# A nanobody against a DUF4394 domain-containing protein

Target, DUF4394 domain-containing protein from Euryarchaeota archaeon SM23-78: MVVVAIDSSNIPRFLLTDANGVLQTFIPGINIATSGNVAVGVASTNVLAANANRRFAVFVNDSAAIIYLFFGTPAVLNQGIRLNALGGAYEINQTCLYTGQVTAIATAVGSNLTVTEG

Starting nanobody, numbered sequentially from its first residue: QVQLQESGGGLVQAGGSLRLSCAASGSSISNYDAGWYRQAPGKEREFVAAIASDGSTNYADSVKGRFTISRDNAKNTVYLQMNSLKPEDTAVYYCAVVRPGYPSSLYWGQGTQVTVSS

Co-folded model of the target and the binder:
């Protein structure tokens, strides 16, 4: 039995296995990321723009206040993803890859959110 | 750069009222979030109240119903109306401003003393 795939030029290609019949797959690594920080306000604040090419993002609450992340807009207190003070974190990754805008809202002025995106 | 100067502190008897002012200079703070913090001797600085540029407010539970934060963008000033003052409100009160959605630029005032006698 032969399993085939069609490449982007509509050409059938055989799927190759090793000697034990194990299919060899490749997930490309990530070699570029941008890191920064955003002051999160007490009203909904844009913290990461939509990015169709996003493969991951990491958010860390680097403040004494509570921050709530929201996929989309607007962020609302006590809703969405709660990041507890001083190290509360959330990761967007390949298991649940949200590529849209991320907003946040903080319980106090001077709240800082670190953001890494690749 | 933003410079902040608090005023309106002083000695007041329990049950009385004070109005704190935080005047900003150097740049307009109309797009900034503003807030008040306080620090009593031997205690950590604690959040009191915050107001966003759109007028949204948030308060610490200990002051809800007694304190009101407001802003006057034409005067580049933030206010804290403190009513029904208690001895436990005795502290140095600090004004802070930050521009949300940007890398953090947090500005603090020098503080004003509020003393509530029994």

Both the structures and the changes in binding given here are computed; none has been measured.

## The ends of CDR3: Leu106 and Ala96

The first design carries L106N, late in CDR3. Leu106 packs on the target's Gly110 in the starting design, which serves as the reference. The mutation keeps a side chain of similar size but makes it polar. The design scores far below the reference in predicted binding, so the reference stays as it is. The model does not settle on a reliable placement for Asn106. A likely reason is that a polar amide is a poor replacement for a greasy side chain in this contact.

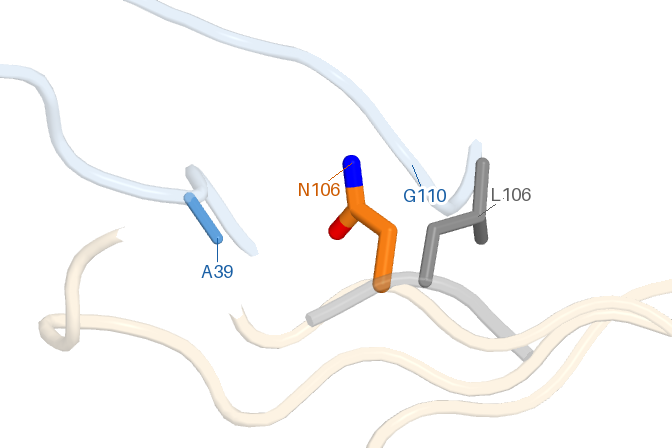
L106N in close-up, with the old side chain in gray, the new one in orange and target residues Ala39 and Gly110 in blue. Only one of the repeated predictions is pictured each time, with dashes for its possible hydrogen bonds; only those that persist from model to model count as bonds in the text.

A96W is at the other end of CDR3. Ala96 makes only slight contact with the target's Val109, and the mutation replaces a very small side chain with the largest one available. The predicted effect is strongly negative, and Ala96 is kept. No dependable arrangement emerges for Trp96 against the target. Its bulk is the probable problem, since the small alanine sits close to the target already.

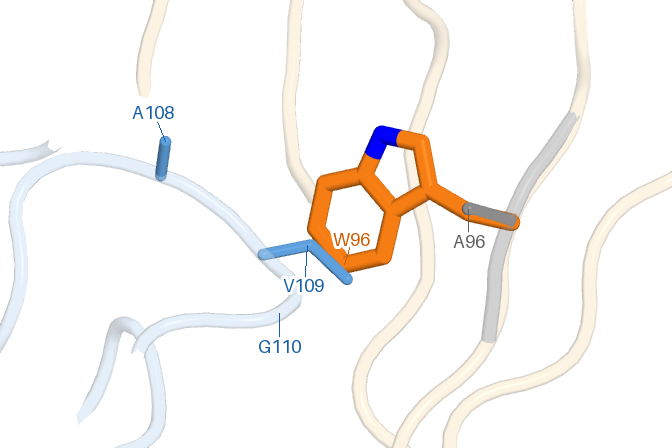
A96W, with the variant laid onto the earlier design's pose, beside target residues Ala108, Val109 and Gly110.

## CDR1: Asp33

D33Y changes a CDR1 residue whose side chain hydrogen-bonds to the backbone of the target's Val42. Tyrosine can also form hydrogen bonds, but it is larger, aromatic and uncharged. This is a much poorer predicted binder than the reference, which keeps Asp33. The new tyrosine has no trustworthy modelled position, so its contacts cannot be read. Loss of the compact, charged side chain may be the cause.

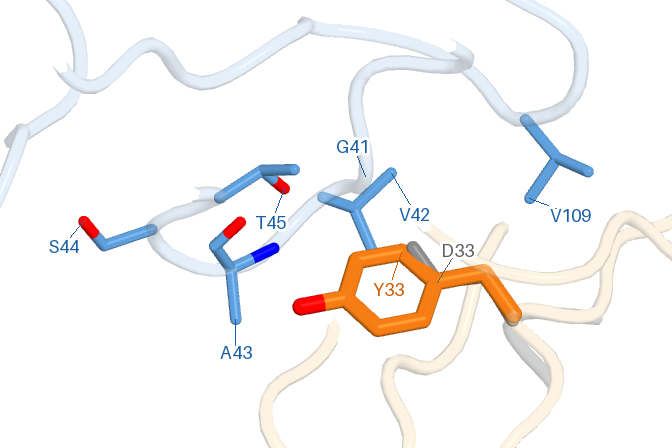
D33Y, with the variant laid onto the earlier design's pose, near target residues Gly41, Val42, Ala43, Ser44, Thr45 and Val109.

## The middle of CDR3

P100G replaces a CDR3 proline that packs on the target's Gly41. Glycine has no side chain and gives the loop more freedom. The calculation strongly disfavors the mutation, and Pro100 remains in the reference. With glycine there, the predicted complex loses its definition. Both the missing packing surface and the added flexibility could contribute.

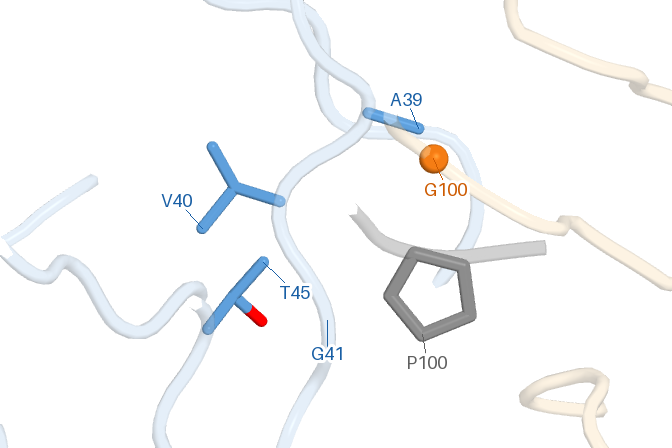
P100G, with the variant laid onto the earlier design's pose, near target residues Ala39, Val40, Gly41 and Thr45.

V98S is two positions earlier in the loop. Val98 packs on the target's Val109 and Gly110, and the mutation exchanges it for a smaller, polar serine. Computed binding goes up, and the design with Ser98 becomes the reference. Ser98 only grazes the target's Ala39, Val109 and Gly110. Elsewhere, the binder's Asp33 now packs on Val109 and Pro100 on Thr45, while Leu106 gives up its packing on Gly110. The smaller side chain may let its neighbors sit better, but this mix of gains and losses does not prove it.

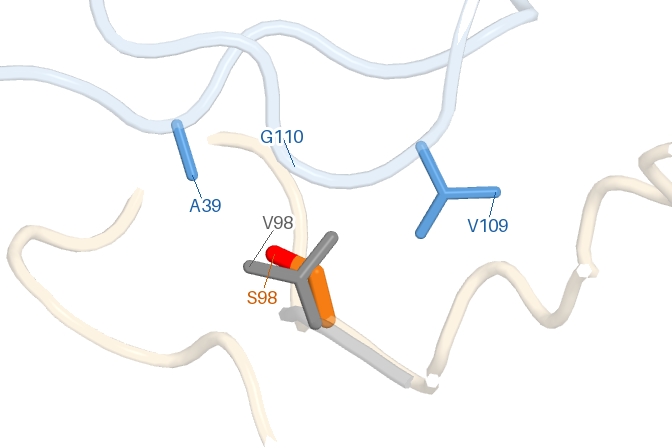
V98S in close-up, with target residues Ala39, Val109 and Gly110.

S98G tests the same position in the new reference. Ser98 has light contacts with the target's Ala39, Val109 and Gly110, and glycine removes the side chain altogether. The design is a far poorer predicted binder, so Ser98 stays. Gly98 keeps only a slight touch on Val109, and the backbone pairing between the binder's Tyr102 and the target's Ala39 disappears. Glycine's extra flexibility may loosen the loop.

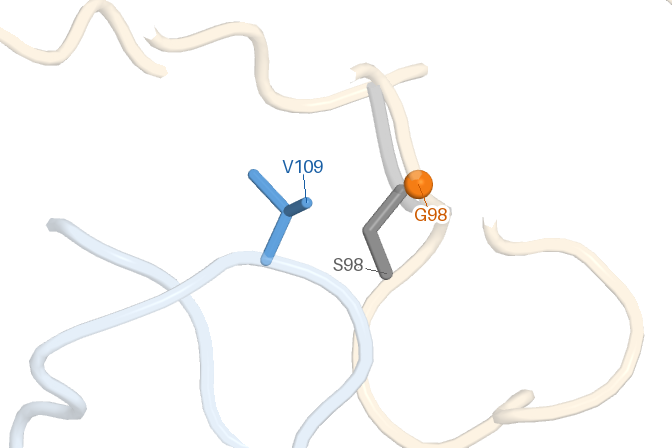
S98G, with the old binder laid onto the new pose, beside target residue Val109.

R99W/P100Y/Y102I changes three CDR3 residues together. Arg99 lightly touches the target's Ala39, Pro100 packs on Gly41 and Thr45, and Tyr102 pairs with Ala39 through its backbone. Predicted binding falls far below the reference, and none of the three is carried forward. None of the new side chains has a reliably modelled place. Two of them are large aromatics, so crowding is a plausible cause, but the design cannot say which mutation does the harm.

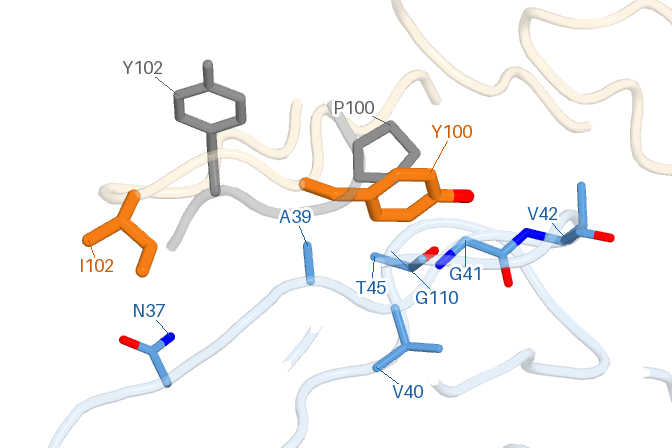
P100Y and Y102I, with the variant laid onto the earlier design's pose, near target residues Asn37, Ala39, Val40, Gly41, Val42, Thr45 and Gly110.

## Positions around the rim of the contact

S30R/I51V/S105T spreads three mutations over CDR1, CDR2 and CDR3. Ser30 and Ser105 have no lasting contact with the target, while Ile51 just reaches the target's Val42. The triple mutant is favored by the calculation and becomes the reference, with all three mutations kept. Their contacts are unchanged: Arg30 and Thr105 still lack a stable partner, and Val51 still brushes Val42. The contacts therefore do not explain the gain, and it cannot be assigned to any one of the three.

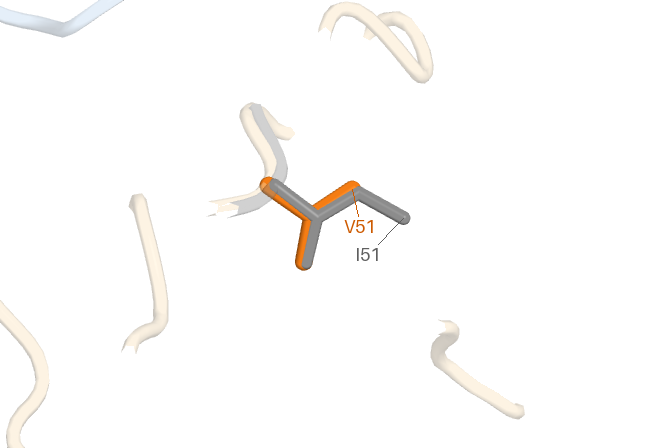
I51V in close-up, where no target residue is close enough to be drawn.

## CDR2: Ser56

S56Y puts a large aromatic residue in CDR2, where Ser56 lightly touches the target's Val42 and Ala43. The predicted effect is strongly negative, and Ser56 is retained. Tyr56 does pack on Val42 and Ala43, and the binder's Tyr37 and Leu106 gain packing on Ala108 and Val109. In exchange, Asn58 loses its hydrogen bond to the backbone of Thr107, and Ser104 loses the one to the backbone of Val38. The large ring probably gains its own contact by shifting the binder away from these polar ones.

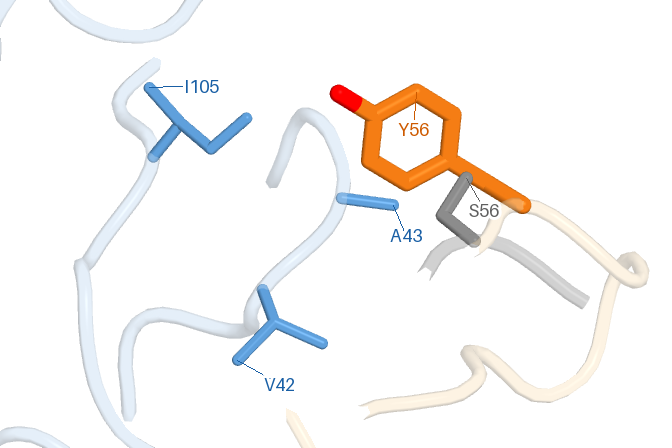
S56Y in close-up, with target residues Val42, Ala43 and Ile105.

## The CDR3 pairing segment

S104G removes a busy side chain. Ser104 hydrogen-bonds to the target's Asn112 and to the backbone of Val38 and Ala39, and it packs on Ala39 and Asn112. The glycine design scores below the reference in predicted binding, a clear drop though a smaller one than those before it, and Ser104 stays. Gly104 has no lasting contact. Asn58's bond to Thr107, Pro100's packing on Thr45 and Tyr102's backbone pairing with Ala39 are lost as well, while Asp33 and Tyr37 pick up some packing. Losing the serine hydroxyl, and the polar contacts it makes, is the simplest explanation.

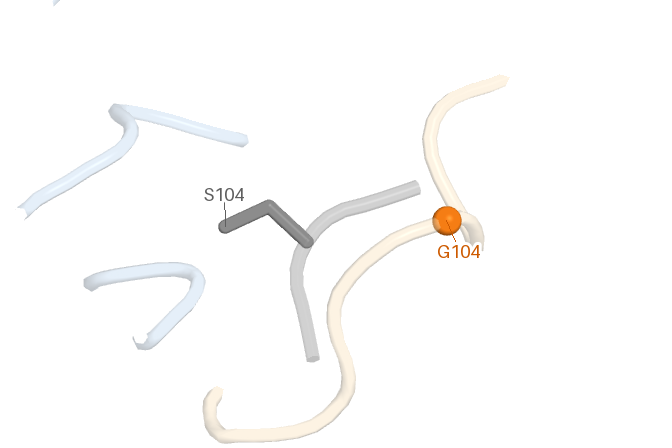
S104G, with the old binder laid onto the new pose, where no target residue is close enough to be drawn.

G101I alters a glycine whose backbone pairs with that of the target's Ala39. Isoleucine adds a bulky, branched side chain where there was none. Computed binding drops sharply, and Gly101 remains. The model gives no dependable position for Ile101. There may simply be too little room for a side chain this close to the target's backbone.

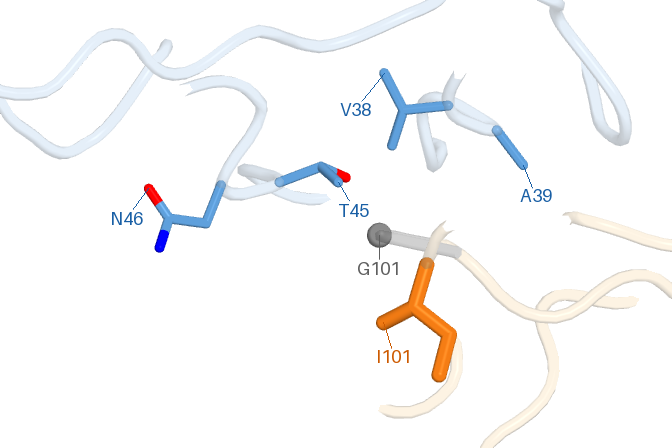
G101I, with the variant laid onto the earlier design's pose, near target residues Val38, Ala39, Thr45 and Asn46.

P100Y isolates one mutation from the earlier CDR3 triple. Pro100 packs on the target's Gly41 and Thr45, and tyrosine offers a much larger aromatic surface. Even alone, it is strongly disfavored by the calculation, so the reference keeps proline. Tyr100 finds no convincing modelled contact. Its size is again a reasonable suspect. P100Y could account for the triple's poor result by itself, although that does not clear the other two mutations.

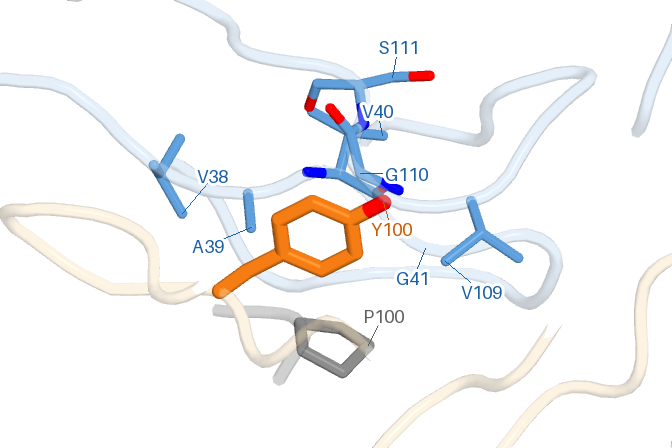
P100Y, with the variant laid onto the earlier design's pose, near target residues Val38, Ala39, Val40, Gly41, Val109, Gly110 and Ser111.

A96L returns to the start of CDR3, where Ala96 barely meets the target's Val109. Leucine is larger than alanine and still hydrophobic, but smaller than tryptophan. This design is a better predicted binder, and Leu96 enters the reference. Leu96 packs on Val109, as Ala50 from CDR2 now does too. Asp33 loses its packing on Gly41 and Val109, and Ser104 its hydrogen bond to the backbone of Val38. Added hydrophobic contact with Val109 probably outweighs those losses.

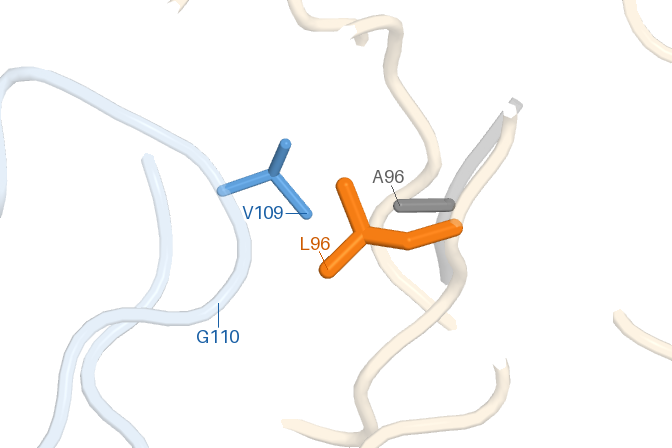
A96L in close-up, with target residues Val109 and Gly110.

## CDR1 and CDR3 side by side

D33T swaps aspartate for a small, uncharged residue that can still hydrogen-bond. In the reference, Asp33 bonds to the backbone of the target's Val42. The predicted effect is strongly negative, and Asp33 is kept. Thr33 has no reliable modelled placement. Polarity alone appears not to be enough here, which fits a need for aspartate's charge, its shape or both.

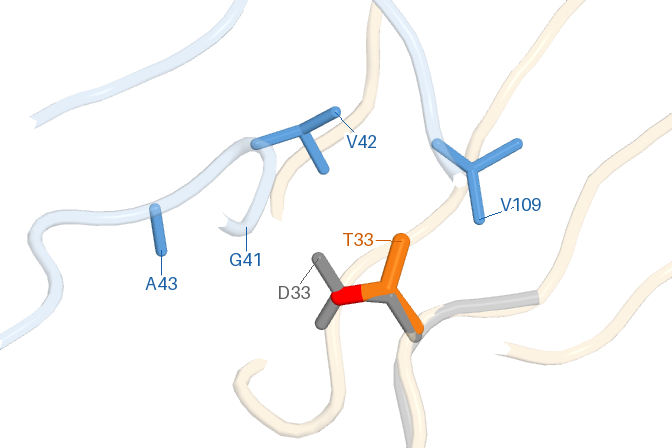
D33T, with the variant laid onto the earlier design's pose, near target residues Gly41, Val42, Ala43 and Val109.

D33L/S98N/P103L combines a CDR1 mutation with two in CDR3. Asp33 makes its bond to Val42, while Ser98 grazes the target's Ala39, Val109 and Gly110, and Pro103 grazes Asn37, Val38 and Ala39. The design scores far below the reference in predicted binding, and all three mutations are dropped. No clear contacts can be assigned to the new residues. Leucine cannot replace the polar bond of Asp33, which may be part of the trouble, but the shares of S98N and P103L remain unknown.

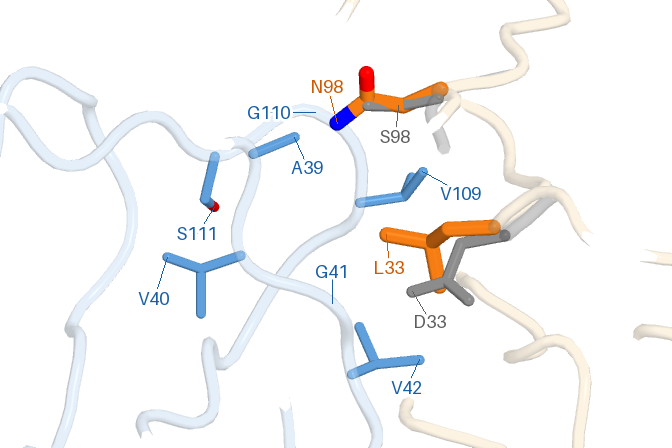
D33L and S98N, with the variant laid onto the earlier design's pose, near target residues Ala39, Val40, Gly41, Val42, Val109, Gly110 and Ser111.

P100A/P103S/L106R acts on CDR3 alone. Pro100 packs on the target's Gly41 and Thr45, Pro103 touches Asn37, Val38 and Ala39 lightly, and Leu106 packs on Gly110. The triple is a much poorer predicted binder, so the reference is unchanged. Arg106 keeps the packing on Gly110 and adds a hydrogen bond to its backbone. Ala100, however, has only faint contacts, and Ser103 has no stable one. Less packing from the two smaller residues may outweigh the arginine's bond, but the mutations are not separated.

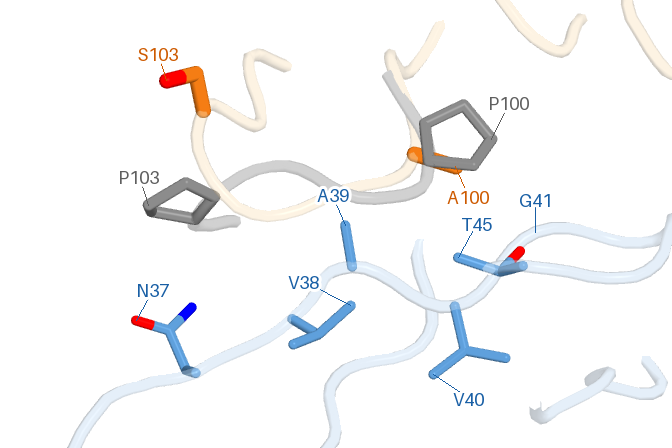
P100A and P103S in close-up, with target residues Asn37, Val38, Ala39, Val40, Gly41 and Thr45.

D33N is the most conservative exchange at this position: asparagine is close to aspartate in size and is polar, but has no charge. Asp33 still holds the backbone of the target's Val42 in the reference. Computed binding goes down by a large margin, and aspartate stays. The model again fails to place the new side chain with confidence. With size and polarity nearly preserved, the missing negative charge is the likeliest reason.

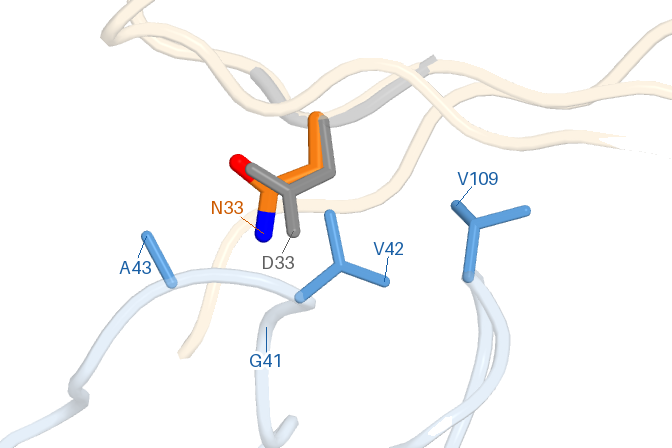
D33N, with the variant laid onto the earlier design's pose, near target residues Gly41, Val42, Ala43 and Val109.

G35E introduces a long, charged side chain in CDR1, where Gly35 only skims the target's Val109. The calculation strongly disfavors it, and Gly35 is kept. Glu35 does hydrogen-bond to the backbone of Val109 and pack on it. But Tyr37 loses its own bond to that backbone, Phe47 its packing on Ala108, and Ala50 its packing on Val109. The added bulk and charge probably disturb a mostly hydrophobic patch.

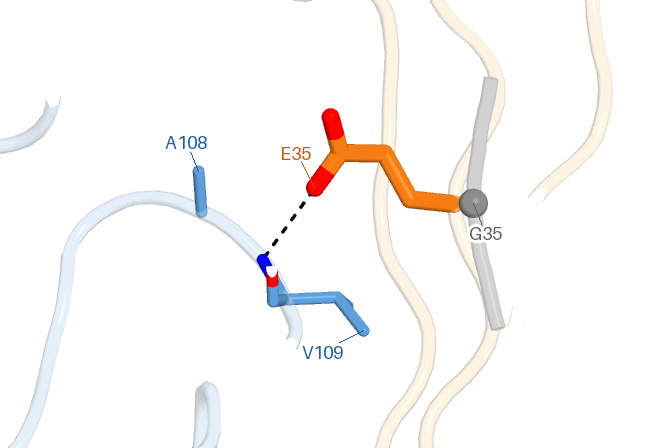
G35E in close-up, with target residues Ala108 and Val109.

## The assembled interface

The best predicted binder is the design that adds A96L to V98S and S30R/I51V/S105T. It is predicted to bind far better than the starting design, though its modelled interface deserves only moderate confidence.

Best design: QVQLQESGGGLVQAGGSLRLSCAASGSSIRNYDAGWYRQAPGKEREFVAAVASDGSTNYADSVKGRFTISRDNAKNTVYLQMNSLKPEDTAVYYCLVSRPGYPSTLYWGQGTQVTVSS

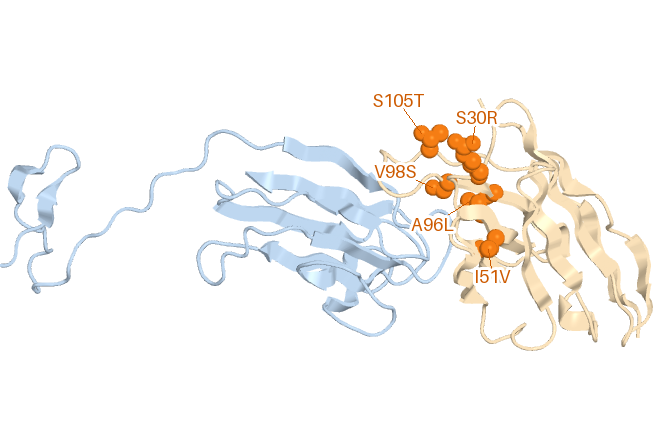
The whole final complex, with the target in pale blue, the binder in pale orange and the side chains that differ from the start as orange spheres.

## What this target wants from a binder

The predictions favor a nanobody that combines a hydrophobic patch with a few precise polar contacts. The patch faces the target's Ala108, Val109 and Gly110 and is built from the binder's Tyr37, Phe47, Ala50, Leu96 and Leu106. At position 96 a medium-sized hydrophobic residue is favored; tryptophan does badly there, although it was tried before the other changes were in place. At 106, leucine is the safe choice: asparagine alone is disfavored, while arginine was tried only alongside other mutations.

Position 33 calls for aspartate, which bonds to the backbone of the target's Val42. Tyrosine, threonine and asparagine each fail alone in the calculation, and leucine fails in company, so a compact side chain with a negative charge looks important.

In CDR3, proline at 100 packs on the target's Gly41 and Thr45. Glycine and tyrosine are both disfavored there, and alanine does no better within a combination. Position 101 favors glycine, with its backbone paired to the target's Ala39. Serine at 104 is worth keeping for its polar contacts around Asn37, Ala39 and Asn112. At 98, serine is favored over both valine and glycine, and asparagine remains unresolved because it was tested only in a group.

What to avoid is bulk in tight places: tyrosine at 56 and glutamate at 35 both gain contacts of their own, yet cost the binder others nearby. A new contact is therefore no guarantee of better predicted binding. The changes at 30, 51 and 105 are favored as a set, for reasons the contacts do not reveal.